Target, 8-oxo-dGTP diphosphatase from Actinomycetes: MPDQLSELVESPGARPAVGVGMVLLRPDGAVLLGRRIKRGETPTWCLPGGHLEHGESFEHAAERETLEEAGLTVAHPRAFGVALNVVEGGLAAGVAADFTTGEPHPLEPHVFERWEWHSSARLPQPLFPATAALLSLWSETPPPPGWRTHRFAN

Starting binder, a nanobody (VHH): QVQLVESGGGLVQAGGSLRLSCAASGSLFGISYMGWYRQAPGKQRELVAAINIDGDTYYGDFVKGRFTISRGNAKNTVYLQMNSLSVEDTAVYYCAAKKWLRGLPLYDYWGQGTQVTVSS

The two are predicted to dock like this:
């Protein structure tokens, strides 16, 4: 099952898929990132996230993926916007939520080697492309080349 | 505009206790977290404690159970109870507040700070 936006645009005539990414915020400003080591890919740092499933809101999908991948429940999830990959296609919705308690665990170790908290002012490199786009939207900085972002109204 | 006013700072002997208060006023809609930061001379500002609207709390590692953050009945005041103080706790303590669905800066509003000095 595809777990990232870039894996969804591979068939002629396929519709762009919708993914989600969770900006999970610790009160000191750190965000949760996983070391993505999926076979056949250069390792990157990636937000919790994956495909939107039938019947889900952005918030529900991001909560579900965070629980499945890192074992964390979250508080007050709220979608803040979308990032569109205008080169390869695909859409990622960004959801922000407050961290409350618990330790993240790599529950899908073939995809994520470990989860770490990183300062949003000193993000590790390289970032997974959709993650970089969503974090640029969250931080109100220009999106990476090949991406457009759209912020939802408050 | 949100205004944050700290009080309760001062001089205290090591091993002693002090209670800081922060009163918030103005347009308080959408405040998700309130908390305390501190800054000692020559050091970076660091989170001491934070509390959200639901009462969930978060503490910096150095607190080690010595400090407790709480909210007043009206929910526009937060308190920091500081026990077992040591000279390493000497700093200016700042109240801060964060609104929902904000990017950077992480905390939108800051007080002017209150000095805490711990004597040996």
């Amino acid at each position: 099952m595809p777990d990232q936006l870039s894996e969804l645009v591979e068939s002629p005539g396929a519709r762009p898929a919708v993914g989600v990414g969770m900006v999970l915020l610790r009160p000191d400003g750190a965000v949760l990132l996983g070391r993505r080591i999926k076979r056949g890919e250069t390792p990157t740092w990636c937000l919790p996230g994956g495909h939107l499933e039938h019947g889900e809101s952005f918030e529900h999908a991001a909560e579900r993926e965070t629980l499945e991948e890192a074992g964390l429940t979250v508080a007050h999830p709220r979608a803040f916007g979308v990032a569109l990959n205008v080169v390869e296609g695909g859409l990622a919705a960004g959801v922000a939520a407050d961290f409350t308690t618990g330790e993240p665990h790599p529950l899908e170790p073939h995809v994520f080697e470990r989860w770490e908290w990183h300062s949003s002012a000193r993000l590790p490199q390289p970032l997974f492309p959709a993650t970089a786009a969503l974090l640029s939207l969250w931080s109100e900085t220009p999106p990476p080349p090949g991406w457009r972002t759209h912020r939802f109204a408050n | 505009q949100v205004q944050l006013v700290e009080s309760g700072g001062g001089l205290v002997q090591a091993g002693g206790s002090l209670r800081l208060s922060c009163a918030a006023s103005g347009s308080l809609f959408g405040i998700s977290y309130m908390g305390w930061y501190r800054q000692a001379p020559g050091k970076q500002r660091e989170l001491v404690a934070a509390i959200n609207i639901d009462g969930d709390t978060y503490y910096g590692d150095f607190v080690k159970g010595r400090f407790t953050i709480s909210r007043g009945n009206a929910k526009n005041t937060v308190y920091l109870q500081m026990n077992s103080l040591s000279v390493e706790d000497t700093a200016v303590y700042y109240c801060a507040a964060k609104k929902w669905l904000r990017g950077l800066p992480l905390y939108d509003y800051w007080g002017q700070g209150t000095q805490v000095t711990v004597s040996s």

The site spans target loops bearing R26, P27, D28, H76, D98 and F99, along with the strand residue R78. The binder's Y33, L47, A50 and Y58 gather around target P27, while CDR2 meets target H76 and CDR3 reaches target R78 and D98. Numbering runs sequentially along each chain and follows no antibody scheme. All structures and outcomes here are predictions, with no affinity measurements behind them.

## Mutant 1: N52Y

Problem: Binder N52, in CDR2, only grazes target H76. What happens when N52Y puts an aromatic ring there?

Solution: The calculation strongly disfavors the mutant, and the starting design remains the current lead. No reliable binding pose emerges. Tyrosine may be too bulky for the space that asparagine occupies.

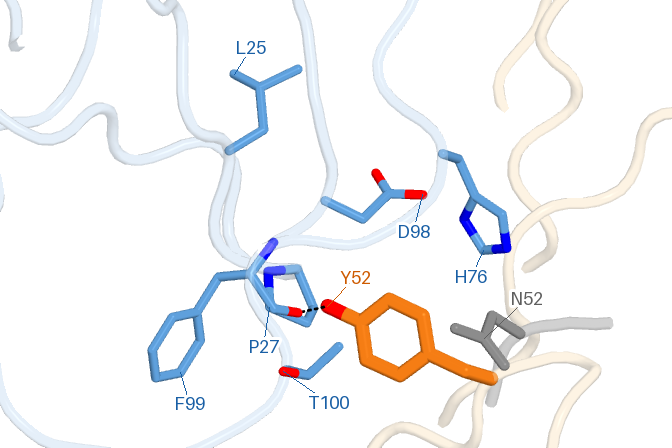
N52Y near target P27, H76, D98 and F99, with the old side chain gray, the new one orange and target residues blue. Throughout, dashed lines are the polar contacts of just the one model drawn; the text follows the consensus of the predictions, so the two can differ.

## Mutant 2: K98H

Problem: Binder K98, in CDR3, forms a salt bridge with target D98. How does K98H fare?

Solution: It brings a large predicted loss and leaves the binder's placement uncertain. Histidine is shorter than lysine and mostly uncharged at neutral pH, so it is probably a poor partner for the carboxylate.

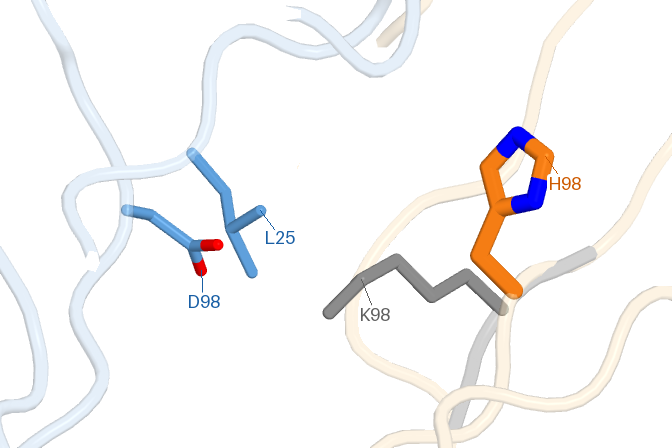
K98H laid onto the earlier design's pose, with target L25 and D98.

## Mutant 3: I53R

Problem: In CDR2, I53 rests against target H76. What does I53R do by trading a hydrophobic side chain for a long, positive one?

Solution: The edit is favored by the calculation and is carried forward in the current lead. R53 keeps the contact with target H76 and adds a salt bridge to target D98. A polar side chain plausibly suits this polar patch better than isoleucine does.

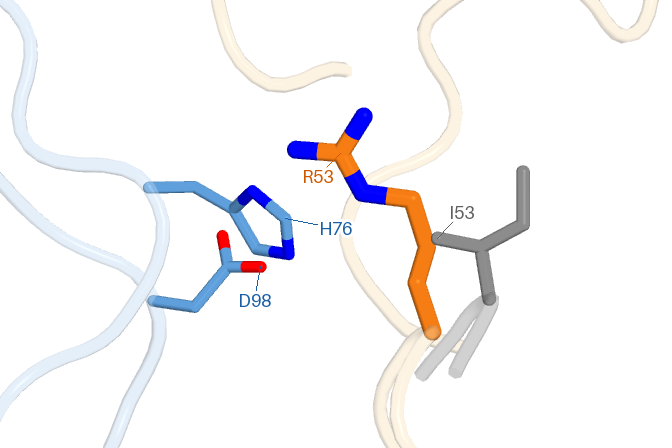
I53R with target H76 and D98.

## Mutant 4: N52W

Problem: In the current lead, binder N52 lies against target F99. How does the indole ring of N52W compare?

Solution: The predicted loss is large, and the complex cannot be modelled with confidence. Tyrosine and tryptophan fare alike, which suggests that this position has little room for a ring, even beside an aromatic target residue.

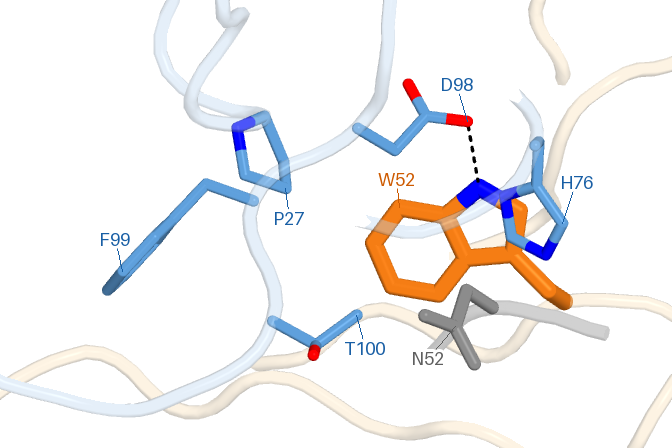
N52W with target P27, H76, D98 and F99.

## Mutant 5: R102Y

Problem: Binder R102, in CDR3, makes only glancing contact with target W138. What follows from R102Y?

Solution: This mutant is strongly disfavored by the calculation, with no dependable pose. The faint original contact does not explain the result, though arginine's charge or flexibility may matter to the loop.

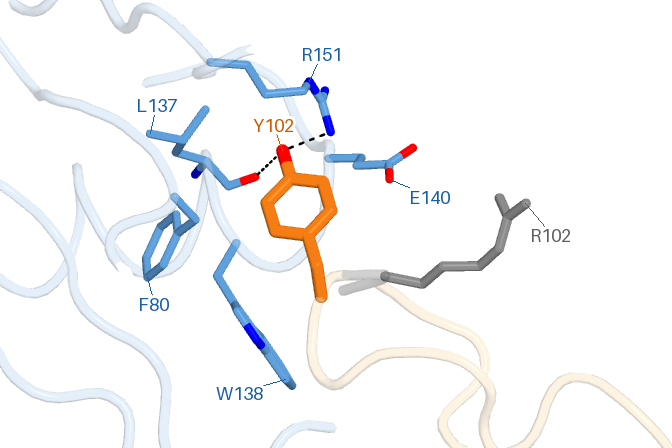
R102Y with target F80, W138, E140 and R151.

## Mutant 6: P105R

Problem: Binder P105, in CDR3, has no lasting contact with the target. What is the effect of P105R, which replaces its rigid ring with a flexible, charged chain?

Solution: The result is a large predicted gain, and the current lead becomes I53R+P105R. R105 forms a salt bridge with target E140 and lies against target R151, despite their shared positive charge.

The pose also shifts. Binder W100 gains a hydrogen bond to target D98 and packing against target W138, while binder R53 comes near the like charge of target R78. The hydrogen bonds from binder D54 to target H76 and from binder Y107 to the target P27 backbone disappear, as does the contact of binder L106 with target G29. The new salt bridge and the seating of W100 probably outweigh these costs, and removing proline may also let the loop rearrange.

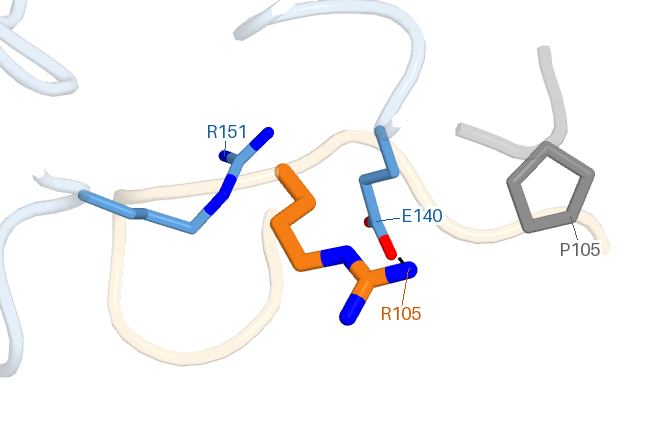
P105R with target E140 and R151, the old binder laid onto the new pose.

## Mutant 7: Y58H

Problem: Binder Y58, in CDR2, hydrogen-bonds to target R26 and presses against target R26, P27 and F99. How does the smaller polar ring of Y58H perform?

Solution: A large predicted loss follows, and no convincing pose is found. Histidine can form hydrogen bonds, but it probably lacks the reach and surface to serve both of tyrosine's roles.

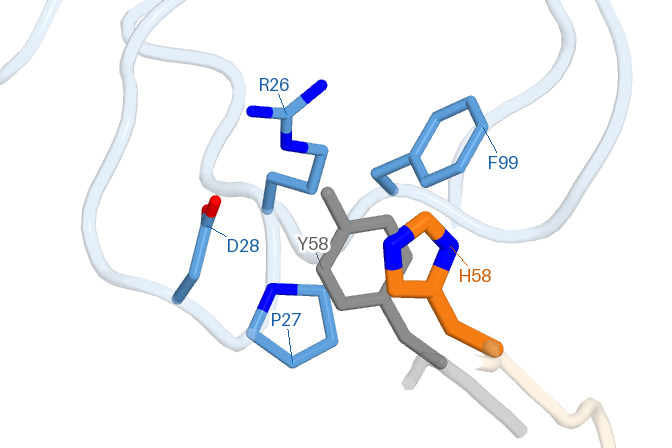
Y58H with target R26, P27, D28 and F99.

## Mutant 8: R105L

Problem: Binder R105 pairs with target E140 and lies alongside target R151. What happens when R105L makes this position hydrophobic?

Solution: The calculation strongly disfavors it. Leucine touches target W138 and E140 but cannot form the salt bridge. Binder L104 also loses its backbone hydrogen bond to target R151 and its packing on target F152 and A153. Since leucine removes proline's constraint too, arginine's advantage seems to involve its own charge and reach.

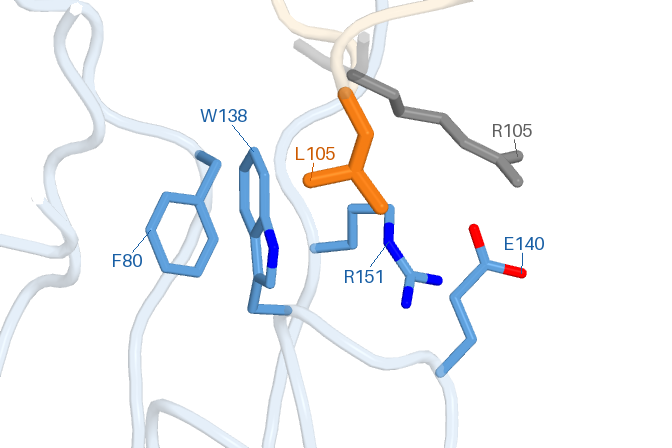
R105L with target F80, W138, E140 and R151.

## Mutant 9: L106F

Problem: Binder L106, in CDR3, just brushes target W138 in the current lead. What comes of enlarging it with L106F?

Solution: The edit gives a large predicted loss, without a trustworthy model of the complex. So light a contact offers little explanation, but leucine's shape may help hold CDR3 in position.

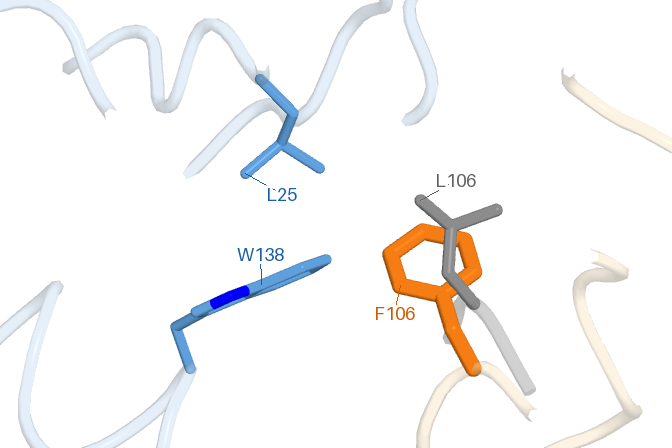
L106F with target L25 and W138.

## Mutant 10: L104D

Problem: Binder L104, in CDR3, lies against target F152, A153 and N154, and its backbone hydrogen-bonds to target R151. How does an acidic residue, introduced by L104D, compare?

Solution: It is heavily disfavored by the calculation. D104 gives up those contacts and merely skims target W138 and E140. Binder R53 no longer pairs with target D98 or sits near target R78, and binder W100 loses target A97, although binder D56 gains contact with target T100. A hydrophobic side chain probably helps secure the loop against the target's C-terminal end.

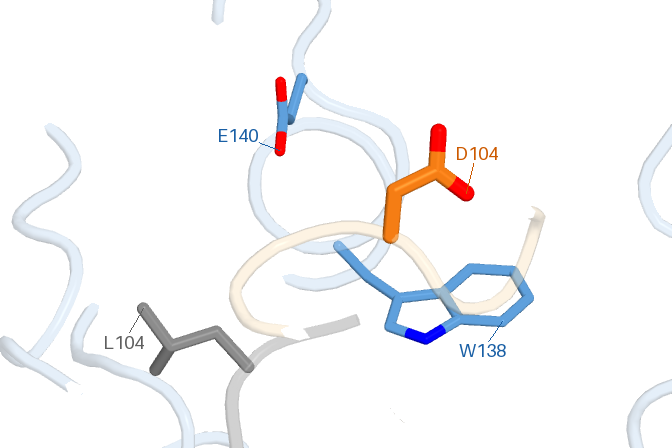
L104D with target W138 and E140, the old binder laid onto the new pose.

## Mutant 11: Y33V

Problem: In CDR1, Y33 sits against target P27 and F99. What does the smaller, branched side chain of Y33V do?

Solution: It causes a large predicted loss, and the pose is unresolved. Valine is hydrophobic but probably too short to cover the proline and phenylalanine rings as tyrosine does.

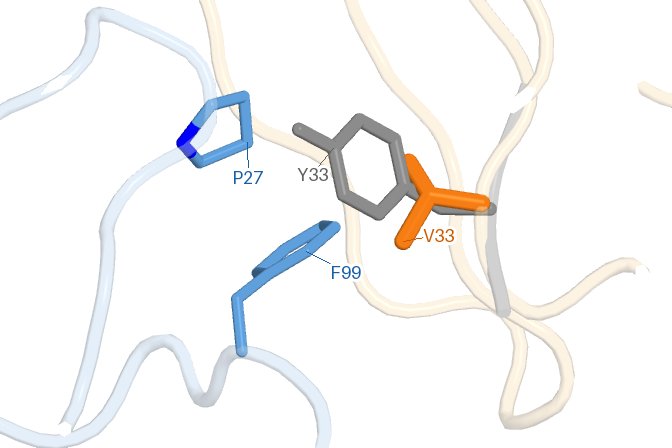
Y33V laid onto the earlier design's pose, with target P27 and F99.

## Mutant 12: L106I

Problem: Binder L106 has only marginal contact with target W138. How does L106I, which keeps the size and moves the branch point, fare?

Solution: The calculation strongly disfavors the mutant and cannot place it reliably. With both phenylalanine and isoleucine disfavored, hydrophobicity alone appears insufficient. The loop may depend on leucine's particular shape, though the target contacts do not show why.

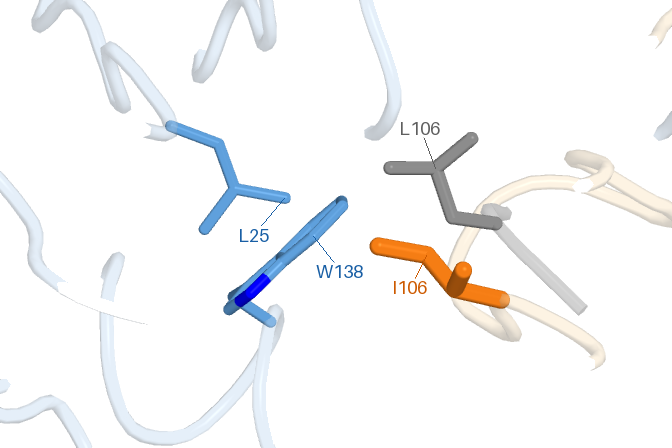
L106I with target L25 and W138.

## Mutant 13: Y58D

Problem: Binder Y58 contacts target P27 and F99 and hydrogen-bonds to the positive target R26. What happens when Y58D places a negative charge here?

Solution: The predicted loss is large, and no credible pose results. Aspartate could in principle pair with arginine, but it is short and probably cannot replace the ring's packing.

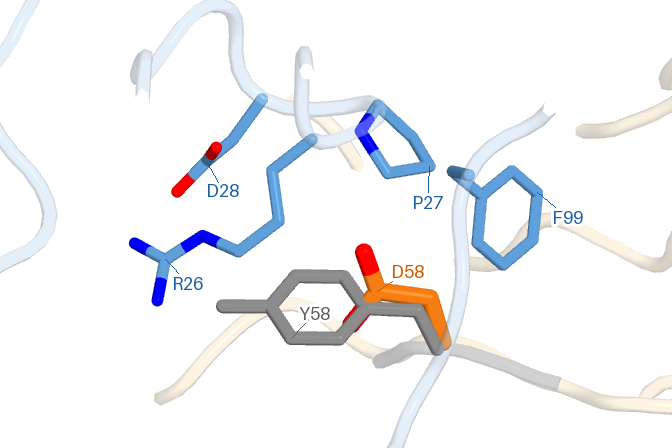
Y58D laid onto the earlier design's pose, with target R26, P27, D28 and F99.

## Mutant 14: R102E

Problem: In the current lead, binder R102 rests on target N154 and makes a backbone hydrogen bond to it. What follows the charge reversal R102E?

Solution: The edit is strongly disfavored by the calculation, leaving no reliable contacts to inspect. A backbone bond does not itself require arginine. Since tyrosine also gives a predicted loss in an earlier lead, arginine may help position the loop through its charge or length.

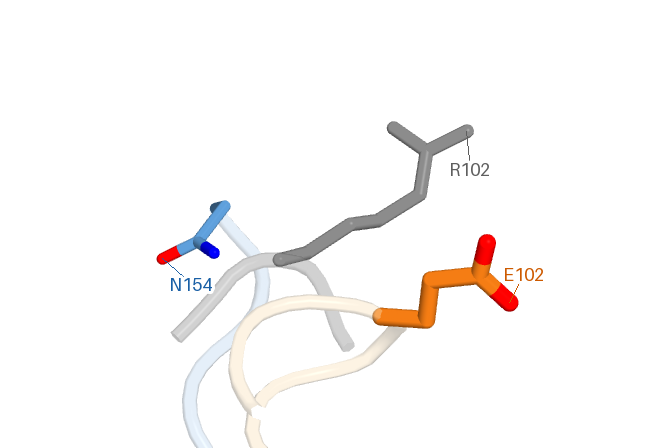
R102E laid onto the earlier design's pose, with target N154.

## Mutant 15: Y58E

Problem: Y58E swaps the binder tyrosine that meets target R26, P27 and F99 for an acid one carbon longer than aspartate. How does it compare with the current lead?

Solution: There is a large predicted loss, with the binding geometry undetermined. Extra reach apparently does not make up for the missing aromatic surface.

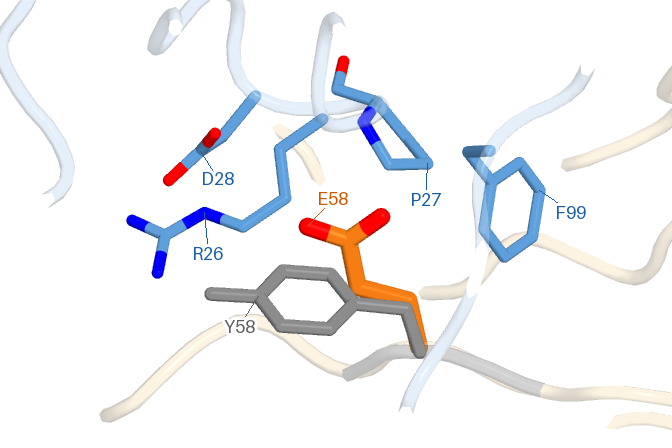
Y58E laid onto the earlier design's pose, with target R26, P27, D28 and F99.

## Mutant 16: W100S

Problem: Binder W100, in CDR3, nestles among target R78, A96, A97 and W138 and hydrogen-bonds to target D98. What is the effect of W100S?

Solution: The mutant is disfavored by the calculation. Serine makes no persistent target contact, and binder L104 loses its hydrogen bond to target R151 and its packing on target F152. Binder D54 regains its hydrogen bond to target H76, and binder R53 is no longer close to target R78. These changes apparently fail to offset the loss of the broad indole ring.

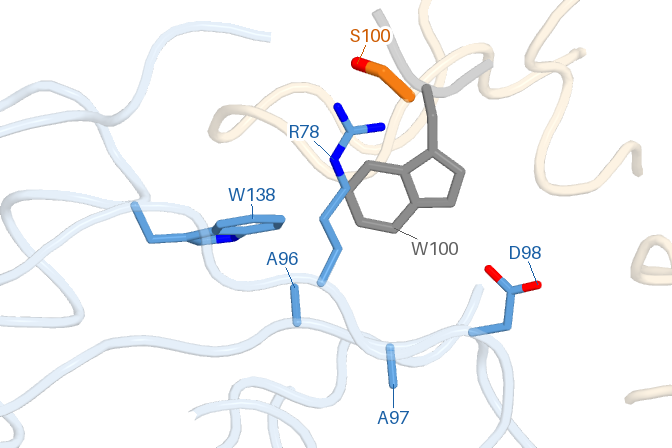
W100S with target R78, A96, A97, D98 and W138.

## Mutant 17: R53N

Problem: Binder R53 touches target H76, pairs with target D98 and lies near the positive target R78. What does the neutral amide of R53N change?

Solution: The prediction is essentially unchanged, so the current lead keeps R53. N53 has no stable target contact, and binder Y58 loses its packing on target F99. In this pose, arginine's attraction to target D98 may be roughly cancelled by repulsion from target R78.

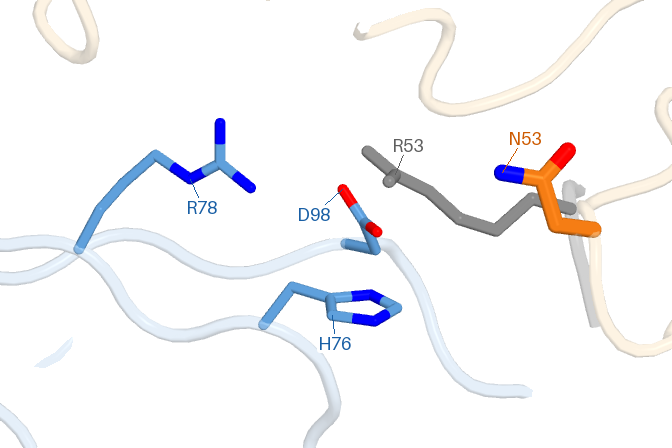
R53N with target H76, R78 and D98.

## Mutant 18: Y58R

Problem: Binder Y58 lies across target R26, P27 and F99, hydrogen-bonding to the arginine. How does Y58R, with its flat, positive guanidinium group, fare?

Solution: It produces a large predicted loss and no well-defined pose. Repulsion from target R26 may contribute, but histidine and both acids are also disfavored, so the likelier common cause is losing tyrosine's combination of ring and hydroxyl.

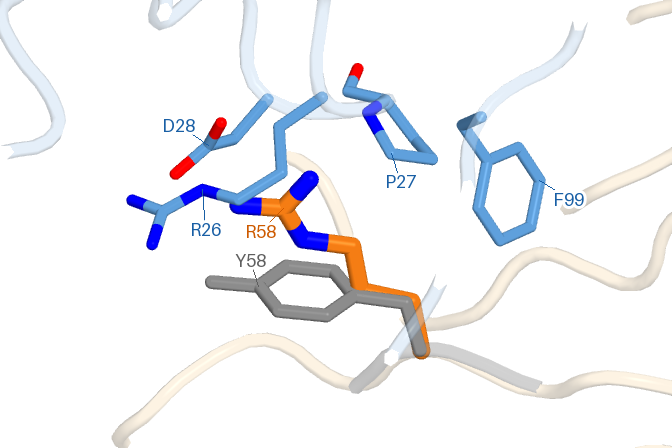
Y58R laid onto the earlier design's pose, with target R26, P27, D28 and F99.

## What the predictions favor

The best design in the series is I53R+P105R, a large predicted gain over the start with a confidently modelled interface.

Its sequence: QVQLVESGGGLVQAGGSLRLSCAASGSLFGISYMGWYRQAPGKQRELVAAINRDGDTYYGDFVKGRFTISRGNAKNTVYLQMNSLSVEDTAVYYCAAKKWLRGLRLYDYWGQGTQVTVSS

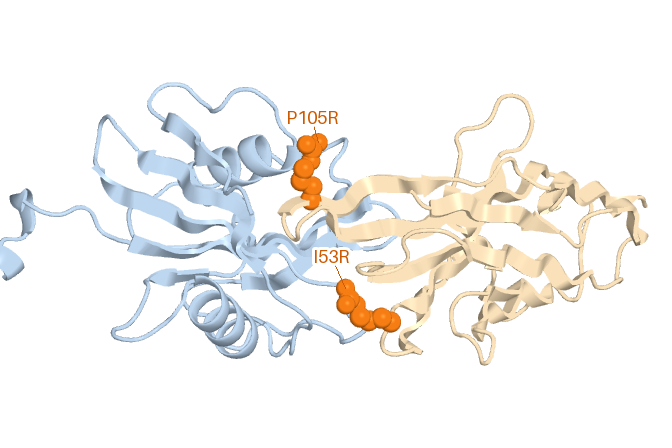
The whole final complex, with the target pale blue, the binder pale orange and the side chains from I53R+P105R as orange spheres.

Around target R26, P27 and F99, the predictions favor tyrosines at binder positions 33 and 58, supported by L47, A50 and a hydrogen bond from binder Y37 to the target P27 backbone. They also favor a compact asparagine at binder position 52, which hydrogen-bonds to the target F99 backbone. Target D98 takes hydrogen bonds from binder S32 and W100 and a salt bridge from binder R53, although asparagine does about as well at 53.

In CDR3, the preferred side chains are a broad tryptophan at 100 against target R78 and W138, a hydrophobic leucine at 104 along the target's C-terminal end, and an arginine at 105 that reaches target E140. Binder K98, R102 and L106 are also preferred over the replacements tried, though their final contacts do not fully explain why.

The calculations argue against bulky rings at binder position 52, shrinking 33 or 100, replacing the tyrosine at 58, an acid at 104, and proline or leucine at 105. They also caution against treating a light contact as room for change, since even isoleucine in place of binder L106 brings a large predicted loss.